# Interface substitutions in a minibinder against Cdc6A

Target, Cdc6A (a cell division control protein 6 family protein from Nitrososphaerota): MACREHGDARRAIKLLDVAAKTAELKQDKCITDEHIRLASQRVEIDKESQQLNAFSLHEKLLVITIMKSPNISTGDVYSGYKLLCKTTHQNTLTQRRITQMLNEIELSGLITGKMIHQGIHGNTKKFNLTVMPDLVKNTLKSDEILVGTL

Starting minibinder, 89 residues: SKKQKRAVFRTAVRLGKRFRKRLKNPKVRRMLDKFIRKAEKSLRTGKYDFRKAIKELAHIVVDARGNREDYQLAKVLLTNVRIAVAAAS

Computed backbone of the complex, before any changes:
Amino acid sequence: MACREHGDARRAIKLLDVAAKTAELKQDKCITDEHIRLASQRVEIDKESQQLNAFSLHEKLLVITIMKSPNISTGDVYSGYKLLCKTTHQNTLTQRRITQMLNEIELSGLITGKMIHQGIHGNTKKFNLTVMPDLVKNTLKSDEILVGTL
Amino acid sequence: SKKQKRAVFRTAVRLGKRFRKRLKNPKVRRMLDKFIRKAEKSLRTGKYDFRKAIKELAHIVVDARGNREDYQLAKVLLTNVRIAVAAAS
């Protein structure tokens, strides 16, 4: 059982093992249902919504840009971000600052970047949400500045 | 500790093997198979890189979003590994 306790890693490992054995006995269906009930509604969803709510306005605009354009490059994030700034009447930050903010958001775990090899053109970084778009929409829909961008 | 790191990877492999049977998206299944092979290699070599493991699982979660069950399975695996890594830190 994976729960809110953050004590001993040994305990977390044992909880993972119990979950795996439960799945074996019930042919994998019940482990999914139990893990959703134990982890979903309270521990992980609330934490992700809380993290998102704590972001600055401009960090939220970056998350919205990525929600609207999956698998998006850093440069295209900046272009979409600038459009949302115009729509919301916000001053744009520099691309350098936005790239720094994207790295900070990635450390939060709400987005992830993946390096894509493009042959002789080298590597490029593409961003995606790790959460469902509905979590972003439901969390931010009460914000008067952002609601029109969702 | 190294013993705790090994146990996390062993359990992640075990859960991954169970979950792959239920995945609907063949791309997600192939990604999970690749994760499992890398994790098994880590178990053999004793070299554990939790940041890379979490990042690879996050990529699987992203691609799994197209199917609710696939997403839920991938998210369970990622979430449990993240919790175990945080507790071991």

The site combined a helical surface of the target, including R37, Q41, E44, E48 and E106, with the strands and loops bearing T112 to K114 and N128 to M132. Binder helix 3 initially lay against the strands, while helix 4 reached target E44, E48, T130 and M132. All structures and changes in binding reported here were computed, not measured.

## A58Q

As far as binding the target went, A58Q was predicted to be highly beneficial. In helix 3, alanine had only rested against target T112, whereas glutamine hydrogen-bonded to it and also reached T130. A longer polar side chain probably suited these threonines, which offer both hydroxyl and methyl groups. The binder shifted, gaining hydrogen bonds from its K55 to target T112 and from its Q72 to target R37. This mutant became the running best.

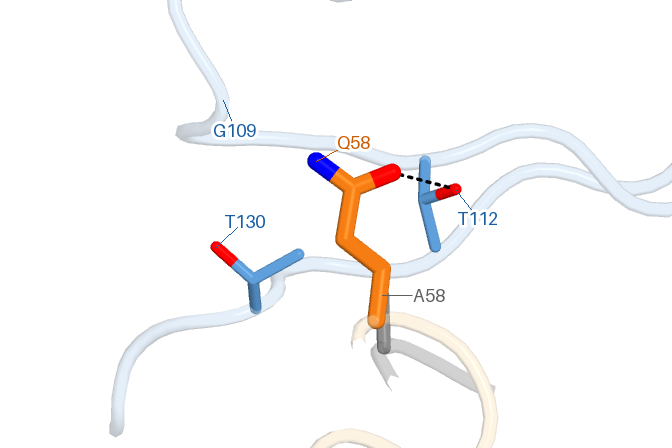
A58Q beside target G109, T112 and T130, with the old side chain in gray, the new one in orange and target residues in blue. Throughout, dashed lines are the polar contacts of just the one model drawn; the text goes by what most predictions agree on, which may be fewer bonds.

## R65E/R82P

When R65E/R82P was introduced into the running best, predicted binding was greatly weakened. Binder R65 (helix 3) had hydrogen-bonded to the backbone of target L129 and V131, and R82 (helix 4) had grazed target L107 to G109. The mutant could not be placed reliably. Glutamate cannot donate arginine's hydrogen bonds and proline disrupts helices, so either edit could have contributed.

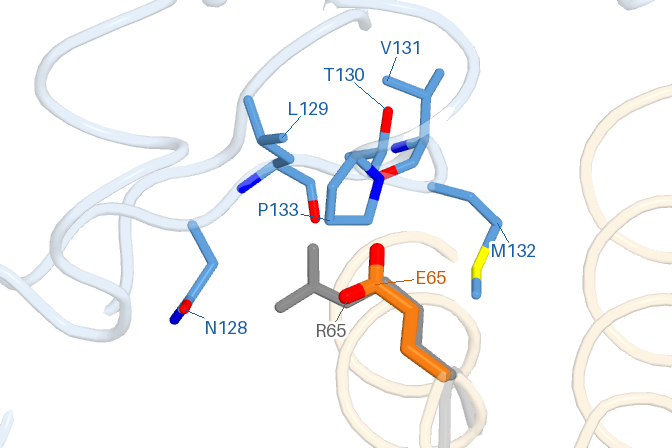
R65E laid onto the earlier design's pose, beside target N128 to P133.

## Q58S/R65F

Once Q58S/R65F was introduced, the modelled interaction weakened sharply. Serine still touched target T112 but lost glutamine's hydrogen bond and its reach to T130. Phenylalanine lay against target T130, without arginine's bonds to the L129 and V131 backbone. The shifted binder gained hydrogen bonds to target S40 and S108, apparently too little to offset the paired losses.

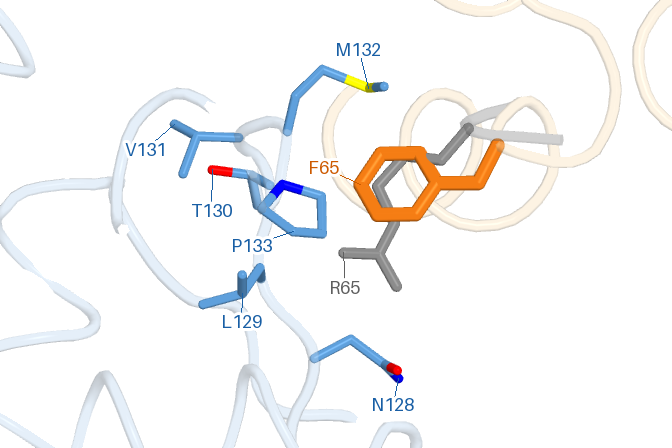
R65F beside target N128 to P133.

## K55N/Q72Y

In comparison to the running best, the binder carrying K55N/Q72Y showed a loss of predicted affinity. K55 (helix 3) had formed a salt bridge with target E106 and a hydrogen bond with T112, which the shorter asparagine only brushed. Y72 (helix 4) stayed against target R37 and Q41 but lost glutamine's hydrogen bonds to them. The cost could not be assigned to either edit alone.

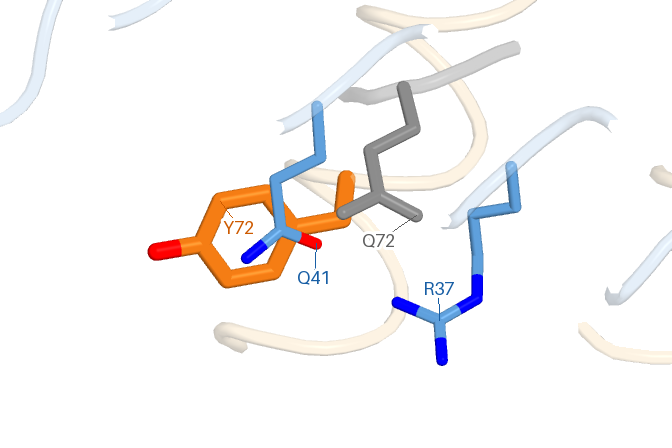
Q72Y beside target R37 and Q41.

## V62L

Bearing V62L, the binder was expected to bind far less strongly. Valine in helix 3 had nestled against target N128 and T130, and no dependable pose emerged with leucine. Since both are hydrophobic, the likely problem was fitting a longer, differently branched side chain into a tight space.

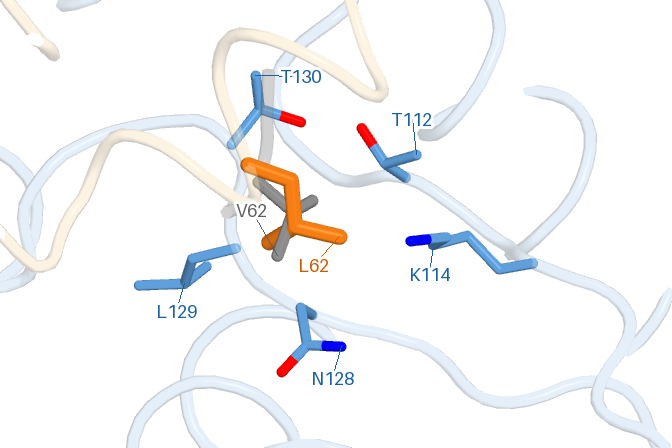
V62L among target T112, K114 and N128 to T130.

## K55I

In our computational screen, K55I was predicted to leave binding about unchanged, and it was not kept. Isoleucine gave up lysine's bonds to target E106 and T112, while binder H59 gained packing against target T112. The salt bridge thus seemed dispensable, perhaps because exposed charges are already well satisfied by water.

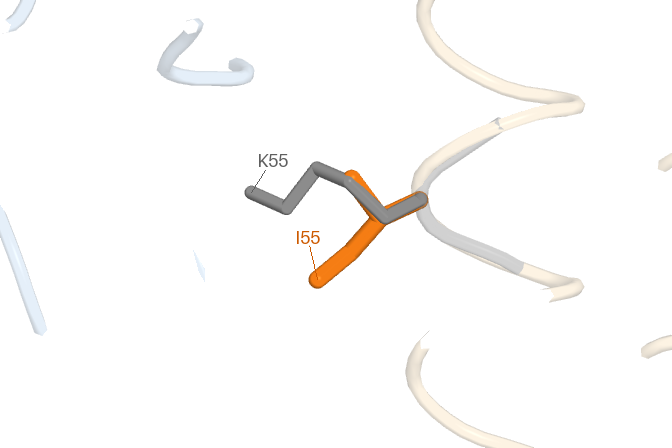
K55I, with the old binder laid onto the new pose.

## R82M

For target binding, R82M was predicted to be strongly detrimental. Arginine had only skimmed target L107 to G109, and methionine made no lasting contact, so local contacts did not explain the size of the loss. The effect may have been indirect: the binder shifted, separating its Q58 from target T130 and its Q72 from target Q41.

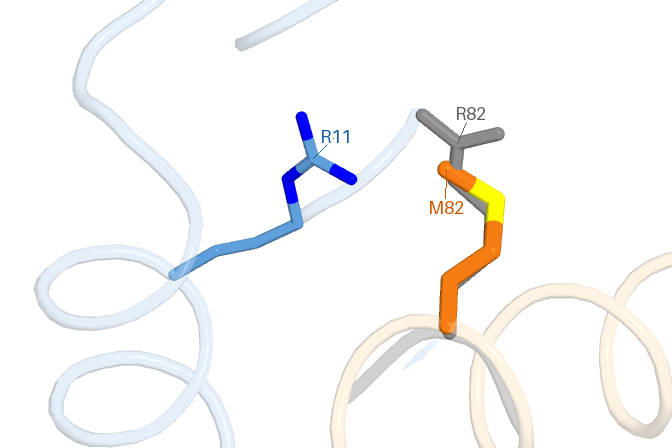
R82M near target R11, with the old binder laid onto the new pose.

## R82E

When R82E was introduced into the running best, computed binding was much weaker. In place of arginine's light contacts, glutamate brought a negative charge close to target E44, and binder Q72 lost contacts with target R37 and Q41 as the pose moved. Because neutral methionine also fared badly, removing the positive charge probably mattered in addition to any repulsion.

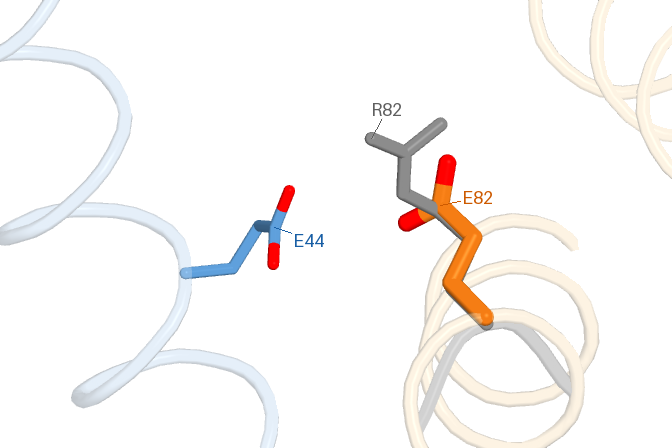
R82E near target E44, with the old binder laid onto the new pose.

## Y71I/R82F

Once Y71I/R82F was introduced, the predicted interaction weakened severely. Binder Y71 (helix 4) had lain against target M132 and hydrogen-bonded to the T130 backbone, a bond that isoleucine's side chain cannot make. Phenylalanine again removed the charge at binder position 82. The mutant's placement was uncertain, and the two effects could not be separated.

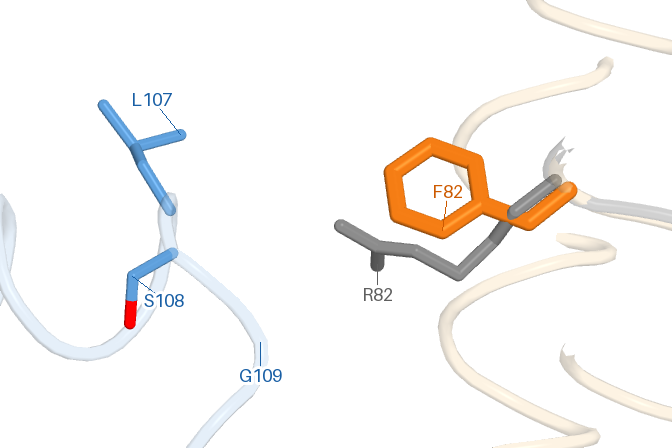
R82F laid onto the earlier design's pose, beside target L107, S108 and G109.

## K55E

Relative to the running best, the binder carrying K55E lost predicted affinity. Lysine's bonds to target E106 and T112 disappeared, and the pose shifted. Isoleucine had shed the same bonds without penalty, so the likelier cause was a negative charge facing the acidic target E106.

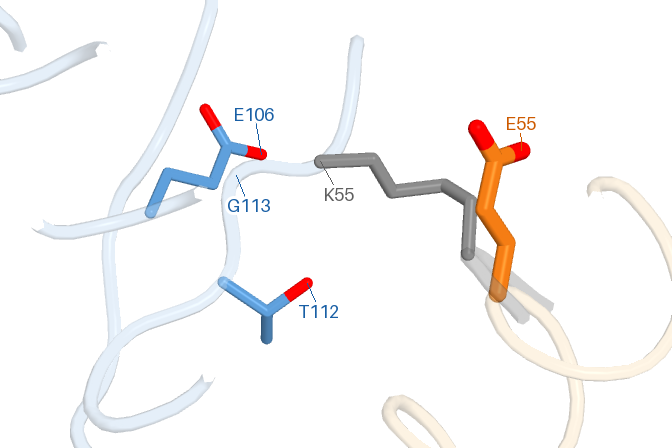
K55E near target E106, T112 and G113.

## R20L/K41R

Bearing R20L/K41R, the binder was predicted to bind with about the same strength. Neither position, in helices 1 and 2 respectively, engaged the target steadily before or after. A shift cost binder Q72 its hydrogen bond to target Q41, with no evident consequence. The pair was not carried forward.

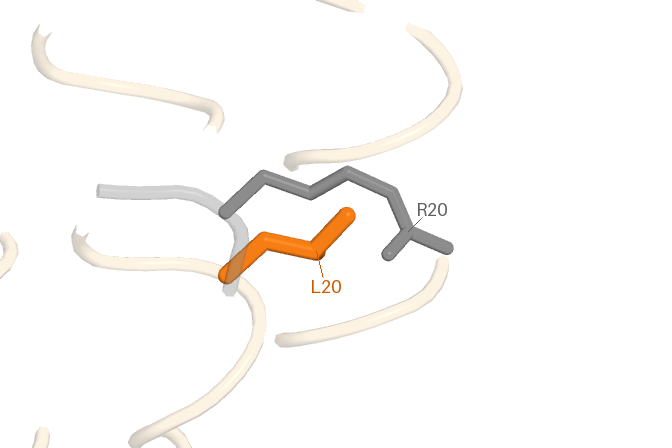
R20L, with no target residue close enough to be drawn.

## F19Y

In our screen, F19Y was predicted to strengthen binding. Neither ring at this helix 1 position made a persistent target contact, although binder Y71 gained packing against target V131. The added hydroxyl may have acted indirectly, but the contacts did not establish how. F19Y joined A58Q in the running best.

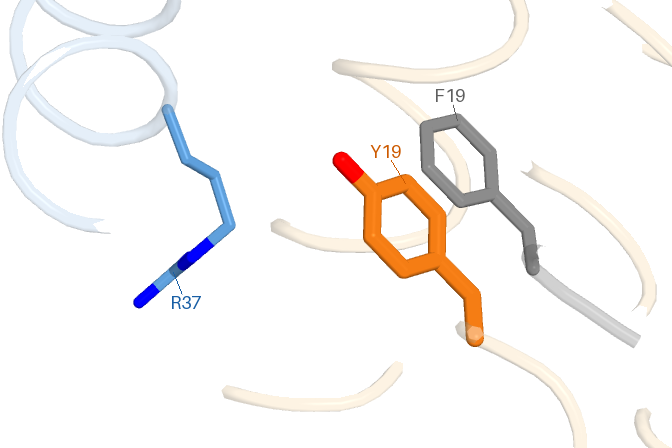
F19Y near target R37.

## R65K/Q72T

As far as binding went, R65K/Q72T was predicted to be beneficial. In the running best, R65 had hydrogen-bonded to the backbone of target L129; lysine bonded to both L129 and V131 and stayed against M132, consistent with a cationic donor suiting this loop. Threonine only grazed target R37 and Q41, whereas glutamine had packed against Q41. Binder R82 also gained a salt bridge with target E44. Neither edit was tested alone, and both entered the running best.

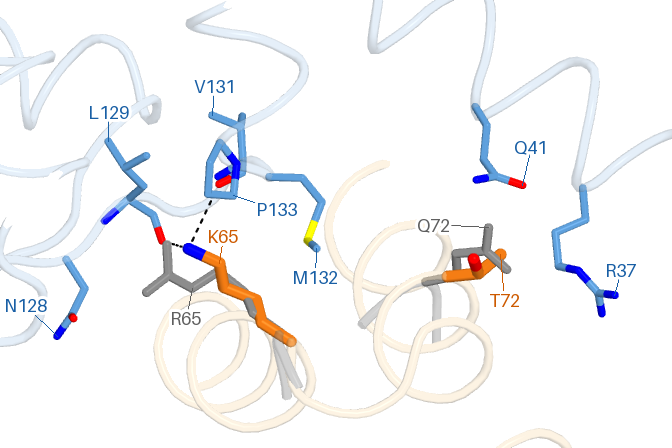
R65K/Q72T with target R37, Q41, L129, V131, M132 and their neighbors.

## V76A

When V76A was introduced into the running best, modelled binding was left essentially unchanged. Valine in helix 4 had rested on target R37, which alanine scarcely reached in the shifted pose. That contact appeared to contribute little, and valine was retained.

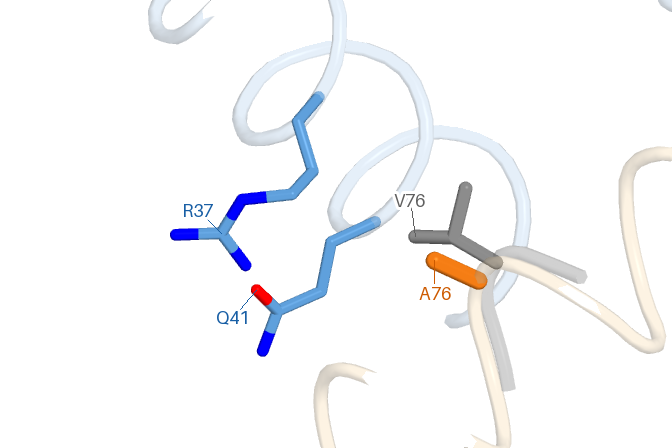
V76A beside target R37 and Q41.

## I83A

Once I83A was introduced, the predicted interaction persisted at about the same strength, and the edit was not kept. Neither residue at this helix 4 position held a target contact. The pose moved and binder R82 lost its salt bridge to target E44, suggesting that the arginine's value did not rest on that pairing alone.

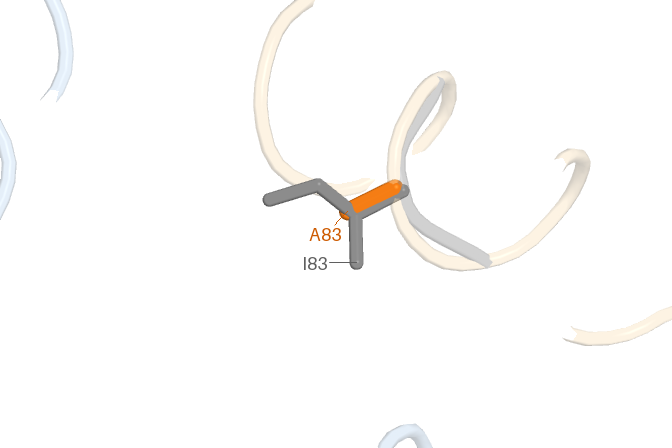
I83A, with the old binder laid onto the new pose.

## H59Q/T79R

Compared with the running best, the binder carrying H59Q/T79R showed a large loss of computed affinity. In helix 3, glutamine kept histidine's packing against target K114 but not its bond to the G113 backbone. In helix 4, arginine exchanged threonine's contact with target E44 for a hydrogen bond to S40. The binder shifted, and its K55, Q58 and R82 all lost contacts, although its K75 gained a salt bridge with target E44. Arginine's bulk or the missing backbone bond could have been responsible.

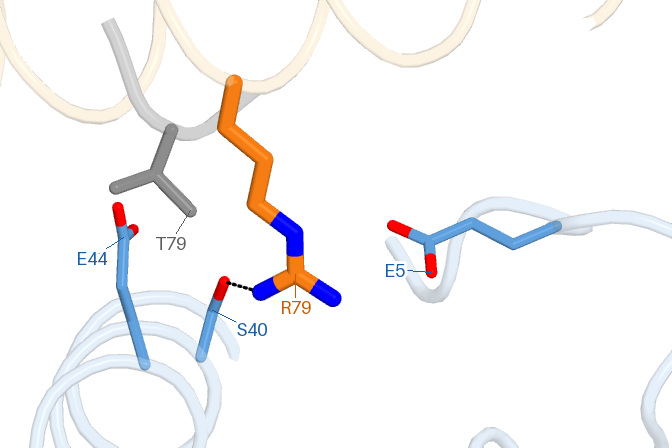
T79R near target E5, S40 and E44.

## V62Y

Bearing V62Y, the binder was expected to bind much less strongly. Valine had sat against target N128, and the tyrosine mutant could not be positioned with confidence. As with leucine, this suggested little room for a larger side chain between helix 3 and the target strand.

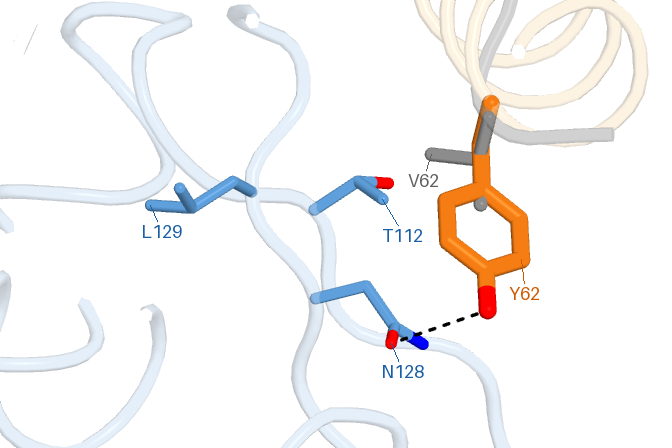
V62Y beside target T112, N128 and L129.

## H59Y

In our screen, H59Y was predicted to leave binding essentially unchanged. Tyrosine lost the hydrogen bond to the backbone of target G113 but lay against T112 as well as K114. Broader packing by the ring may have compensated. Histidine was retained.

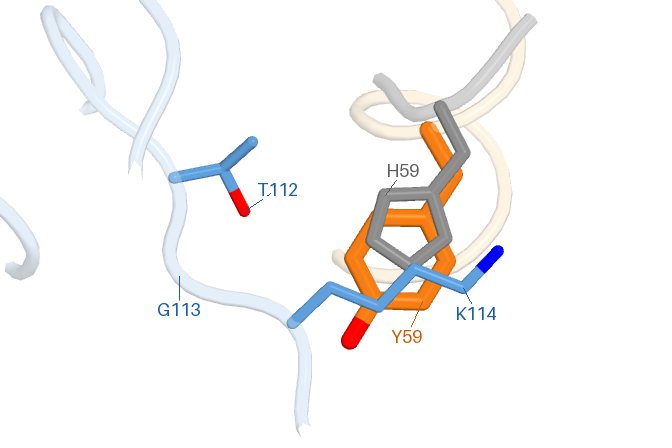
H59Y beside target T112, G113 and K114.

## R14A

For target binding, R14A was predicted to be neutral, and it was not kept. This helix 1 arginine had formed a salt bridge with target D17 in the starting design but had no stable contact in the running best. Alanine made none either, so there was probably little to lose.

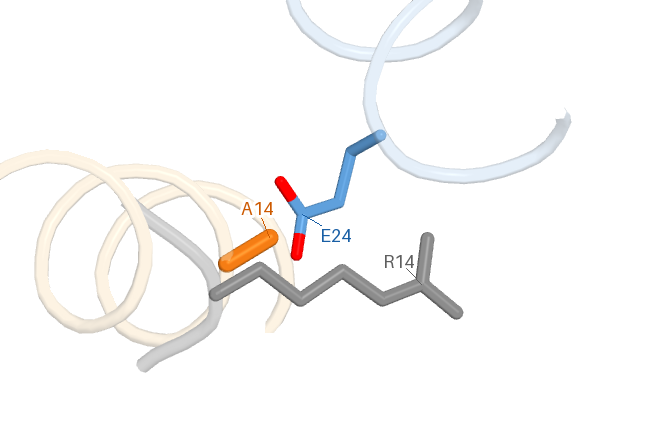
R14A near target E24.

## The final design and what Cdc6A favors

The best design overall carried F19Y/A58Q/R65K/Q72T. It had a confidently modelled interface and was predicted to bind far better than the starting minibinder.

Final sequence: SKKQKRAVFRTAVRLGKRYRKRLKNPKVRRMLDKFIRKAEKSLRTGKYDFRKAIKELQHIVVDAKGNREDYTLAKVLLTNVRIAVAAAS

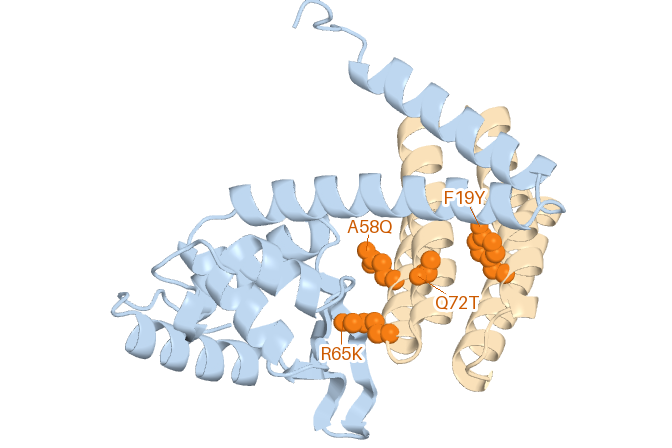
The final complex, with the target in pale blue, the binder in pale orange and side chains that differ from the start as orange spheres.

The predictions favored a helix 3 that fitted closely against the target's strands and supplied hydrogen bonds. This meant glutamine at binder position 58 for target T112 and T130, a compact valine at 62 against target N128, and a cationic donor at 65 for the backbone of target L129 and V131. Either histidine or tyrosine served at binder position 59, against target K114.

On helix 4, the predictions favored arginine at 82, near target E44. The best model also had binder Y71 against target M132, binder K75 paired with target E48 and binder T79 against target E44, although none was varied alone. Tyrosine at binder position 19 helped without direct contact, and threonine at 72 was supported only alongside K65.

The predictions argued against enlarging binder position 62, removing the positive charge at 82 or placing an acid at 55. Paired edits also cautioned against losing the donors at 58 and 65. Binder positions 14, 76 and 83 tolerated alanine, and 55 tolerated isoleucine despite the loss of a salt bridge.